Interviewer: The target is a DUF2277 domain-containing protein: MCRNIRTLHNFDPPATNDEVHAAALQYVRKVSGSTRPSAANQAVFDRAVEEIAHITRHLLEDLVTSAPPKDRETEAAKARARARAEVRYGRTG

The starting nanobody, numbered sequentially, is: QLQLVESGGGLVQAGGSMRLSCAASRNIANLLVGWHRQAPGKQRELVAKIRGAYPKYADSVKGRFTISRDNTKNTVYLQMNSLKVEDTAVYYCAAYSHRPGGYYWGQGTQVTVSS

Modelled complex:
């Protein structure tokens, strides 16, 4: 699910290499239809992940914003509150 | 690679002021940049950080220290006022860059506050 690719830009603390790599991996898994590539496809899969991570790091570095950095703990608390509100309104499936 | 060079440290009397500079080898306007310090026998600790126009400070320096930036010079400053002996440390400039991801550190500049 694309829900596993979270916003990485403008957080305090900043997105780590691991977070960028994980986002790239989730994208390649989704579009290739493969959670684990076959041996024949391992090299092309790995190259795609690394190239997308590379481009993503440049994107995160070069994006311009006037907004204050988002605090990770504050944003996590907001997400938990929204999830609880959705359960209270019967949105669980 | 991002390179950072600190300057401005030295000896100062308690109650005095000093300004540290951190010059970057490239544009740092979009980066989180900060000052850390390490006193002998202690862990390195965050003093102040800034991203864009949004500074944050450690409690121990609030009201006395000001972090600022001049993006035309790729430079971040730490203005230190009302200095205390406890502020004696090596001060390091650090920036987080995504290319490649991680923190980049200067060599440090010594600040010694005498009573």
């Amino acid at each position: 699910m694309c829900r596993n690719i979270r916003t990485l830009h403008n957080f305090d603390p900043p997105a780590t290499n691991d977070e960028v790599h994980a986002a790239a991996l989730q994208y390649v898994r989704k579009v290739s239809g493969s959670t684990r590539p076959s041996a024949a496809n391992q090299a092309v899969f790995d190259r795609a992940v690394e190239e997308i991570a590379h481009i993503t790091r440049h994107l995160l570095e070069d994006l311009v914003t006037s907004a204050p950095p988002k605090d990770r703990e504050t944003e996590a608390a907001k997400a938990r509150a929204r999830a609880r509100a959705e359960v209270r309104y019967g949105r669980t499936g | 690679q991002l390179q950072l060079v600190e300057s401005g440290g030295g000896l100062v009397q308690a109650g005095g002021s000093m300004r540290l500079s951190c010059a970057a080898s490239r544009n740092i306007a979009n980066l989180l940049v900060g000052w850390h310090r390490q006193a002998p026998g202690k862990q390195r600790e965050l003093v102040a950080k800034i991203r864009g126009a949004y500074p944050k400070y450690a409690d121990s320096v609030k009201g006395r220290f000001t972090i600022s930036r001049d993006n035309t010079k790729n430079t971040v400053y730490l203005q230190m006022n009302s200095l205390k002996v406890e502020d004696t440390a090596v001060y390091y400039c650090a920036a987080y860059s995504h290319r490649p991801g991680g923190y980049y550190w200067g060599q440090g500049t010594q600040v010694t506050v005498s009573s």

Designer: Every structure and binding outcome here is computed rather than measured.

Interviewer: The first design is Leu31Gln+Arg99Lys. In CDR1, Leu31 touches target Glu61; in CDR3, Arg99 hydrogen-bonds to target His58 and salt-bridges Glu61 and Asp62. How does it compare with the start?

Designer: It is predicted to bind far more weakly. No reliable pose emerges, so contacts cannot explain why.

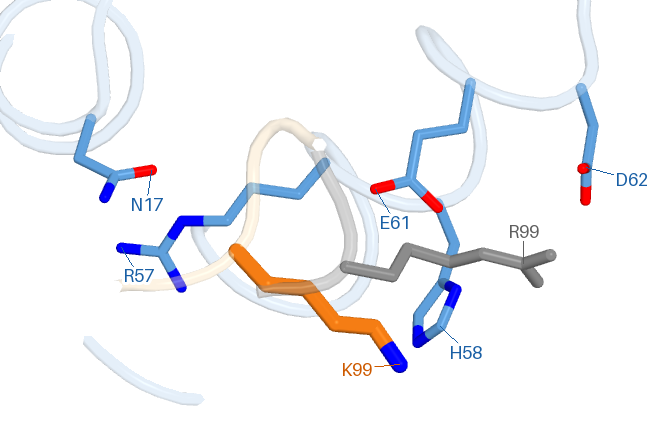
Arg99Lys near target His58, Glu61 and Asp62, with the old side chain gray, the new one orange and target residues blue. The close-ups each come from a single predicted structure, whose polar contacts are dashed; the text goes by what most predictions agree on, which may be fewer bonds.

Interviewer: Tyr96Phe+Arg99Lys also changes CDR3's Tyr96, which touches target Pro14 and hydrogen-bonds to Ala15's backbone. Should I prioritize it?

Designer: No particular reason; predicted binding is about unchanged, so the start remains the current lead. The hydrogen bonds to target Ala15 and His58 and the Glu61 salt bridge go, but the remaining packing and Asp62 bridge apparently suffice.

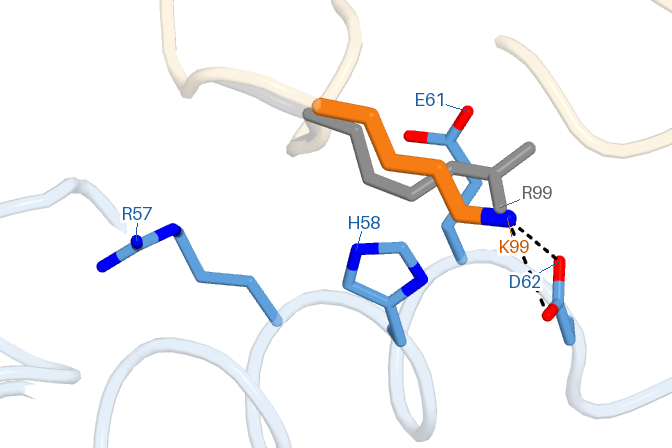
Arg99Lys beside target His58, Glu61 and Asp62.

Interviewer: Verdict on His98Tyr+Arg99Val? Next to that arginine, His98 lies against target Ala15, Arg57, Leu60 and Glu61.

Designer: Beneficial in the predictions, and it becomes the current lead. Tyr98 additionally reaches target Pro14, while Val99 rests on Arg57, His58 and Glu61. Binder Pro100 gains a hydrogen bond, and Asn30 and Arg51 each lose one. Broader packing may outweigh the lost salt bridges.

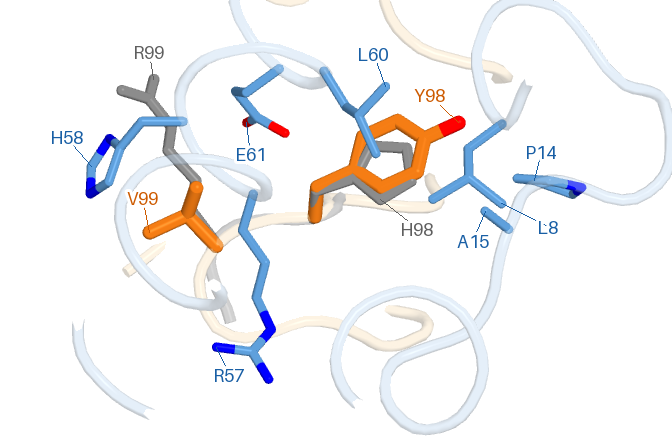
His98Tyr+Arg99Val among target Pro14, Arg57, His58 and Glu61.

Interviewer: Val99Lys+Gly101His replaces that valine and a CDR3 glycine whose backbone bonds to target Asn17. Is it an upgrade?

Designer: No, a predicted downgrade. Lys99 salt-bridges target Asp62, and His101 contacts Thr16, Asn17, Val20 and Arg57. However, Tyr98 leaves target Pro14 and Pro100 loses its bond to target Asn17, so the added bulk may shift the loop.

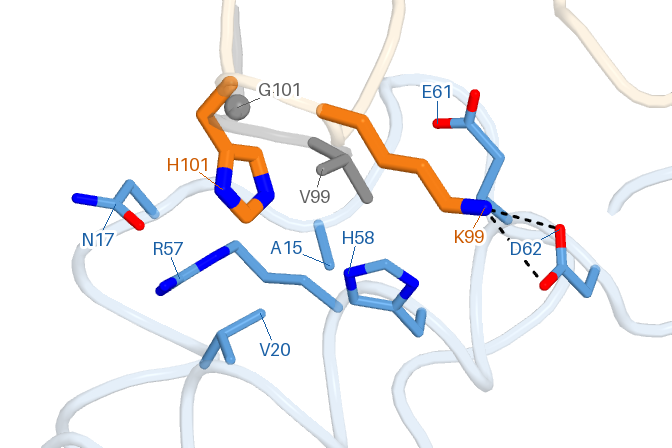
Val99Lys+Gly101His near target Asn17, Val20 and Asp62.

Interviewer: In CDR2, Tyr54 lies along target Ala67, Pro68 and Pro69 and bonds to Ser66's backbone. Tyr96 contacts target Pro14 and Ala15, and CDR3's Tyr103 grazes that proline. Tighter or looser after Tyr54Leu+Tyr96Ile+Tyr103Asp?

Designer: Far looser, as modelled, with no dependable pose. Aromatic rings often stack well on prolines, so removing three may cost too much packing.

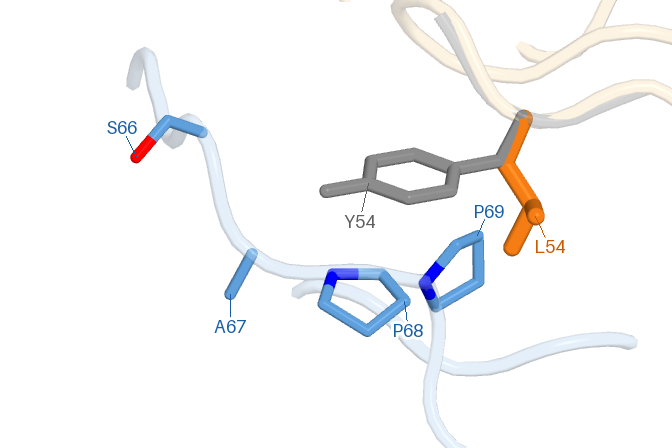
Tyr54Leu, overlaid on the earlier pose, beside target Ser66 through Pro69.

Interviewer: CDR1's Leu32 touches target Pro14, as Tyr98 does. Weaker or stronger with Leu32Phe+Tyr98Gly?

Designer: Much weaker, by prediction, and the binder's placement is uncertain. Glycine probably empties the tyrosine's space and loosens CDR3, though phenylalanine could also crowd the site.

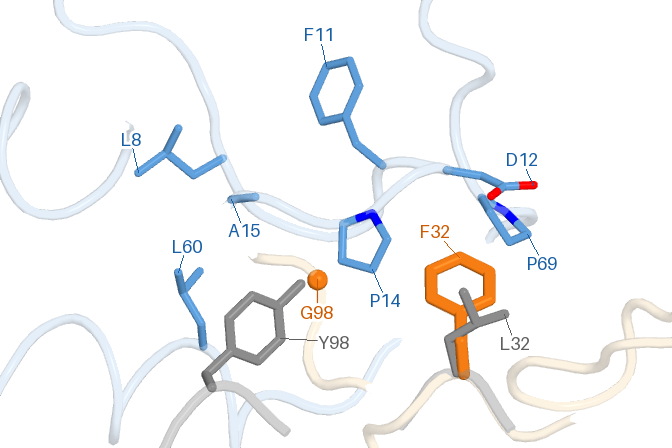
Leu32Phe+Tyr98Gly, overlaid on the earlier pose, near target Pro14, Ala15 and Leu60.

Interviewer: Lys49His+Tyr98Lys changes the same tyrosine and CDR2's Lys49, which salt-bridges target Asp12. How does it compare with the current lead?

Designer: Expected binding is far weaker, without a trustworthy pose. Histidine is mostly uncharged and lysine has no ring, so both charge pairing and packing may suffer.

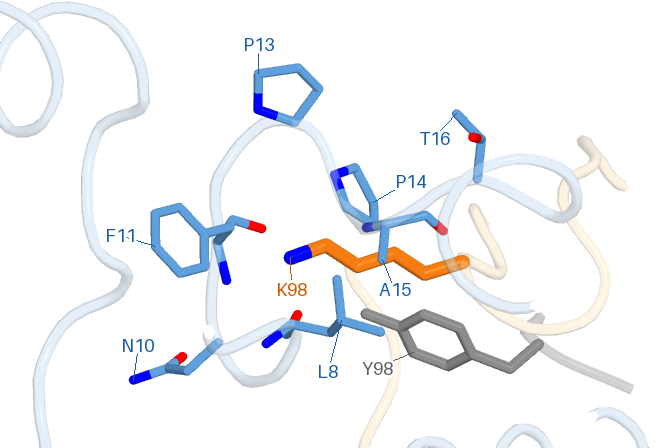
Tyr98Lys, overlaid on the earlier pose, near target Pro14 and Ala15.

Interviewer: Should I prioritize Arg51Gln+Tyr98His? It restores His98 and replaces CDR2's Arg51, which touches target Pro69.

Designer: Not especially; computed binding is about the same, and the current lead stays. His98 loses target Pro14, while Gln51 keeps Pro69 and bonds to Phe11's backbone. The effects may cancel.

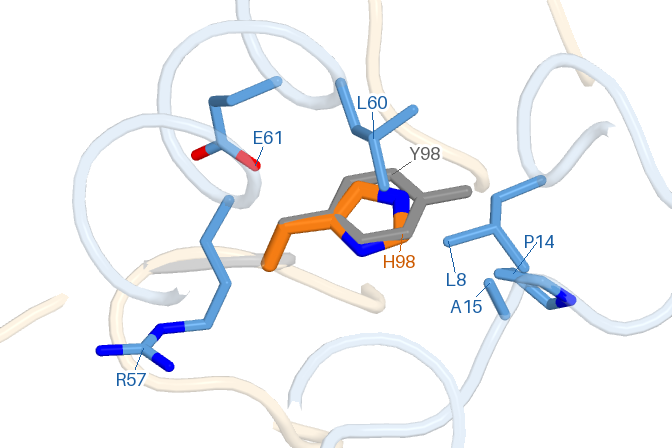
Tyr98His among target Pro14, Ala15, Arg57 and Leu60.

Interviewer: Verdict on Tyr54Trp+Pro100Tyr? Tyr54 covers target Ala67 through Pro69, and Pro100's backbone bonds to target Asn17.

Designer: Predicted to be beneficial, making this the current lead. Trp54 keeps the tyrosine's contacts, while Tyr100 and Gly101 merely brush target Asn17, both hydrogen bonds gone. The larger ring may cover the target's prolines better, but the contacts don't establish which edit helps.

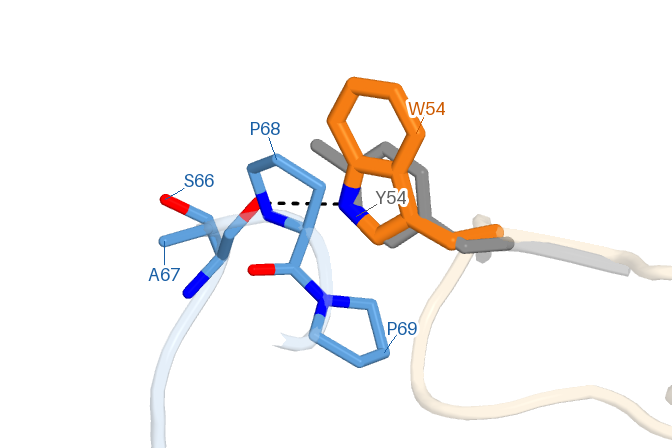
Tyr54Trp against target Ser66 through Pro69.

Interviewer: In CDR3, Ser97 hydrogen-bonds to target Glu61, Tyr98 spans target Pro14, Ala15, Arg57 and Leu60, and Gly101 grazes target Asn17. Is Ser97Thr+Tyr98Phe+Gly101Ala an upgrade?

Designer: No, a large predicted downgrade. Thr97 and Phe98 retain those contacts, and Ala101 settles against target Asn17. Arg51 loses a bond to target His9, but that hardly explains so large a drop.

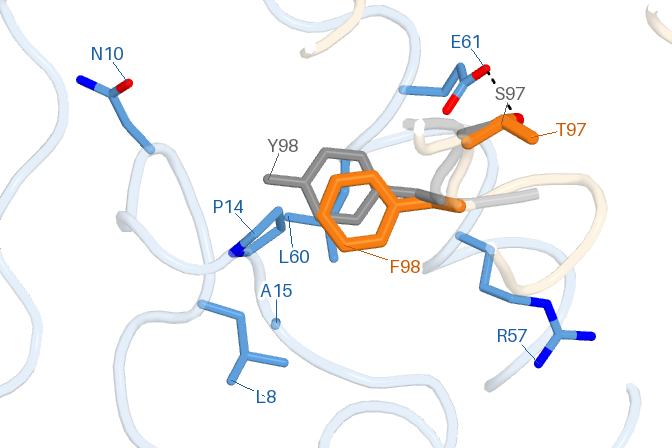
Ser97Thr+Tyr98Phe near target Pro14, Leu60 and Glu61.

Interviewer: CDR1's Asn30 now bonds to target Asp62's backbone, and Val99 touches target His58 and Glu61. Tighter or looser after Asn30His+Val99Ser?

Designer: Much looser, the prediction says. His30 only skims the target, and Ser99 makes a backbone bond to target Glu61 without valine's packing. Binder Arg26 loses its salt bridge to target Glu61, and Arg51 its bond to target His9. Serine may offer the helix too little surface.

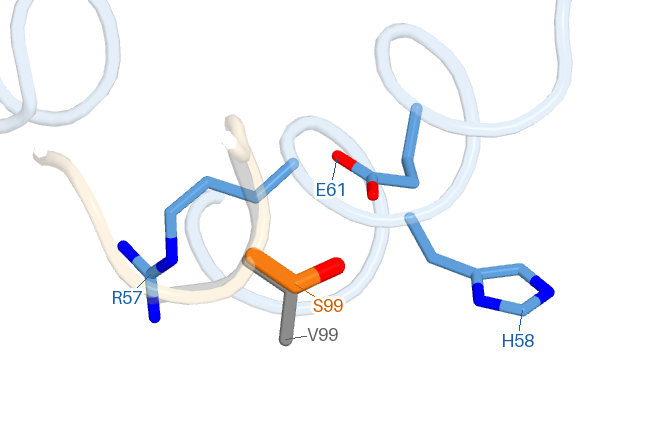
Val99Ser beside target Arg57, His58 and Glu61.

Interviewer: Leu31 and Ser97 both contact target Glu61, while Tyr103 brushes target Pro14. Weaker or stronger with Leu31Val+Ser97Lys+Tyr103Asn?

Designer: Far weaker, as computed, with no convincing pose. Despite its complementary charge, lysine may not fit where serine sits, though any of the edits could contribute.

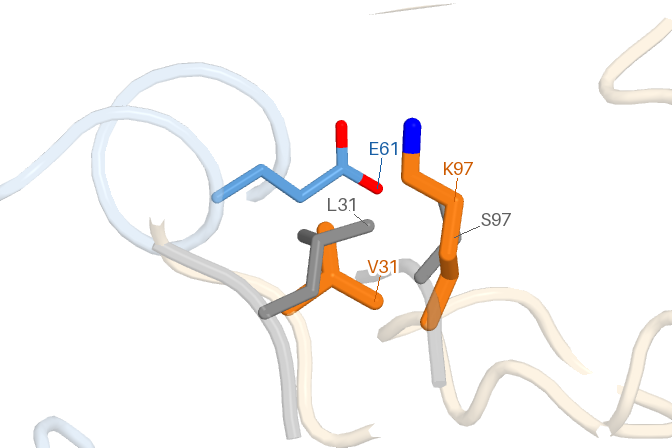
Leu31Val+Ser97Lys around target Glu61.

Interviewer: Asn30Phe+Lys49Arg+Val99Tyr alters the partners of target Asp62, Asp12 and His58, respectively. How does it compare?

Designer: It is expected to bind far more weakly than the current lead. All three side chains grow, so crowding is plausible, but the pose is too uncertain to tell.

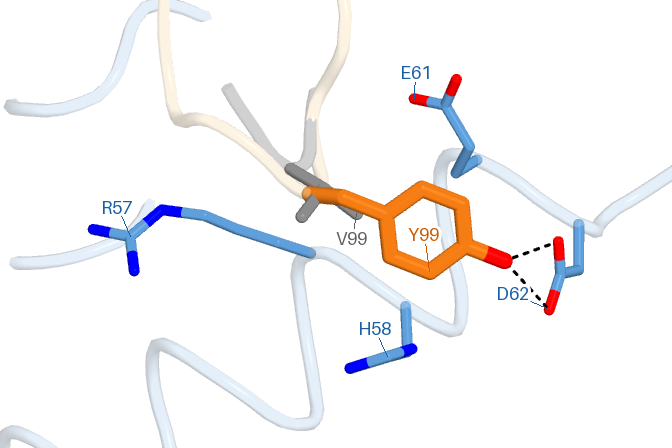
Val99Tyr near target Arg57, His58, Glu61 and Asp62.

Interviewer: Should I prioritize Asn30His+Leu31Arg+Arg51Tyr? Asn30 bonds to target Asp62, Leu31 touches target Glu61, and Arg51 contacts target His9 and Pro69.

Designer: Yes; predicted binding rises, and it becomes the current lead. His30 meets target Val64, and Arg31 takes over the salt bridge to target Glu61 from Arg26. Tyr51 hydrogen-bonds to target Asp12 and rests against it and Pro69. Arg31 and Tyr51 each combine packing with a polar bond to an acid, which may explain the gain, though no edit is isolated.

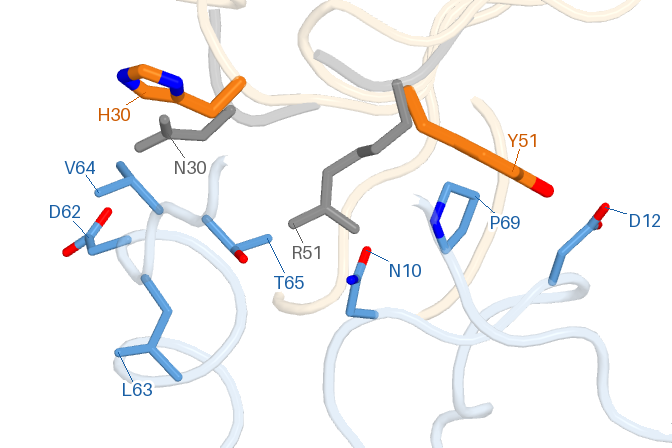
Asn30His+Arg51Tyr with target Asp12, Val64 and Pro69.

Interviewer: Verdict on Arg31Lys+Tyr98His? Both old residues touch target Glu61, and Tyr98 also reaches Pro14, Ala15, Arg57 and Leu60.

Designer: Detrimental, as modelled. Lys31 keeps the salt bridge and trades packing for a bond to target Glu61's backbone. His98 loses target Pro14 and Arg57, so reduced packing is a likely cause.

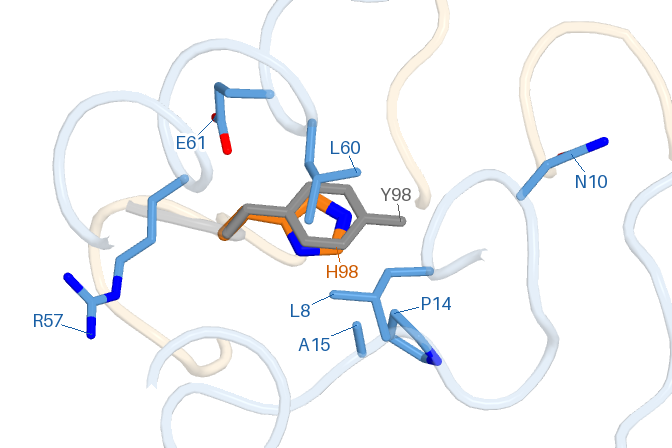
Tyr98His near target Pro14, Arg57 and Glu61.

Interviewer: Trp54Tyr+Tyr98His pairs that reversion with another, where Trp54 covers target Ala67 through Pro69. Is it an upgrade?

Designer: No, a computed downgrade. Tyr54 preserves the tryptophan's contacts, while His98 again loses target Pro14 and Arg57. That repetition casts suspicion on histidine without isolating it.

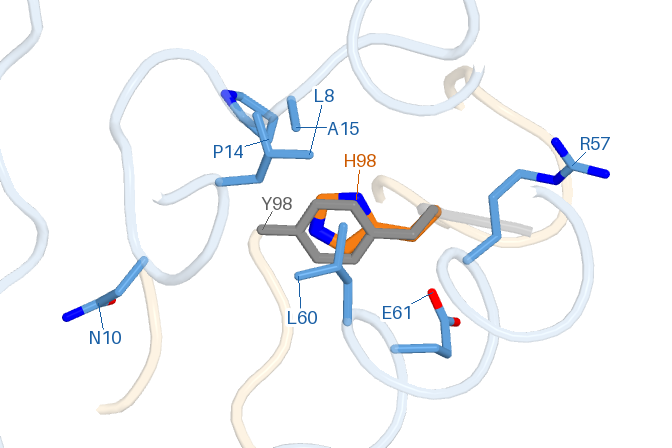
Tyr98His beside target Pro14, Ala15 and Arg57.

Interviewer: Leu32Ile+Tyr98Asn changes two partners of target Pro14. Weaker or stronger?

Designer: Far weaker in the prediction. Ile32 still touches target Pro14, but Asn98 reaches neither it nor Ala15. Asparagine seems too small to span the target's loop and helix.

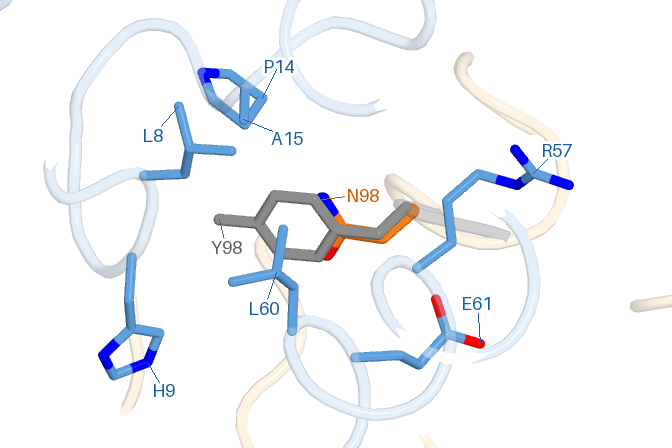
Tyr98Asn among target Pro14, Ala15, Arg57 and Leu60.

Interviewer: Which design is best overall?

Designer: The one carrying Asn30His+Leu31Arg+Arg51Tyr+Tyr54Trp+His98Tyr+Arg99Val+Pro100Tyr. Its predicted binding is far better than the start's, with moderate confidence in the interface: QLQLVESGGGLVQAGGSMRLSCAASRNIAHRLVGWHRQAPGKQRELVAKIYGAWPKYADSVKGRFTISRDNTKNTVYLQMNSLKVEDTAVYYCAAYSYVYGGYYWGQGTQVTVSS

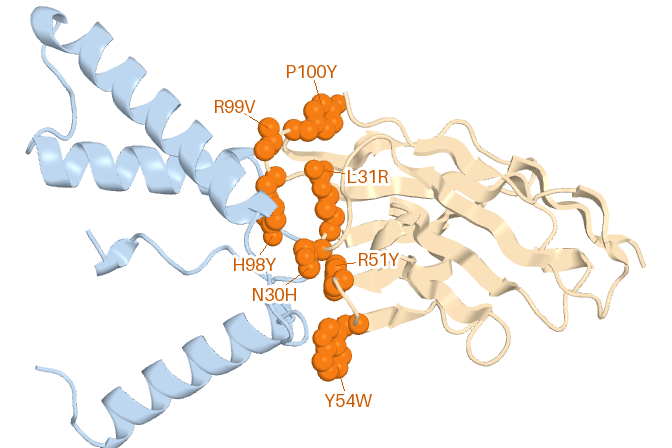
The final complex, target pale blue and binder pale orange, with side chains that differ from the start as orange spheres.

Interviewer: What does this target want from a binder?

Designer: The predictions favor aromatic and nonpolar cover for its prolines. Binder Tyr98 spans from target Pro14 to the helix at Arg57, Leu60 and Glu61. Binder Leu32 and Tyr96 share that proline, compact Val99 rests on the helix, and Trp54 lies along target Ala67 through Pro69.

They also favor positive charges and hydrogen-bond donors around two acids: binder Lys49, Lys56 and Tyr51 at target Asp12, and binder Arg31 and Ser97 at target Glu61.

They disfavor nonaromatic residues at binder position 98, stripping several aromatic rings at once, and designs that replace Lys49 or Ser97 or put serine or tyrosine at 99. Even conservative combinations can fare badly. Since every variant combines edits, these preferences for individual positions remain inferences.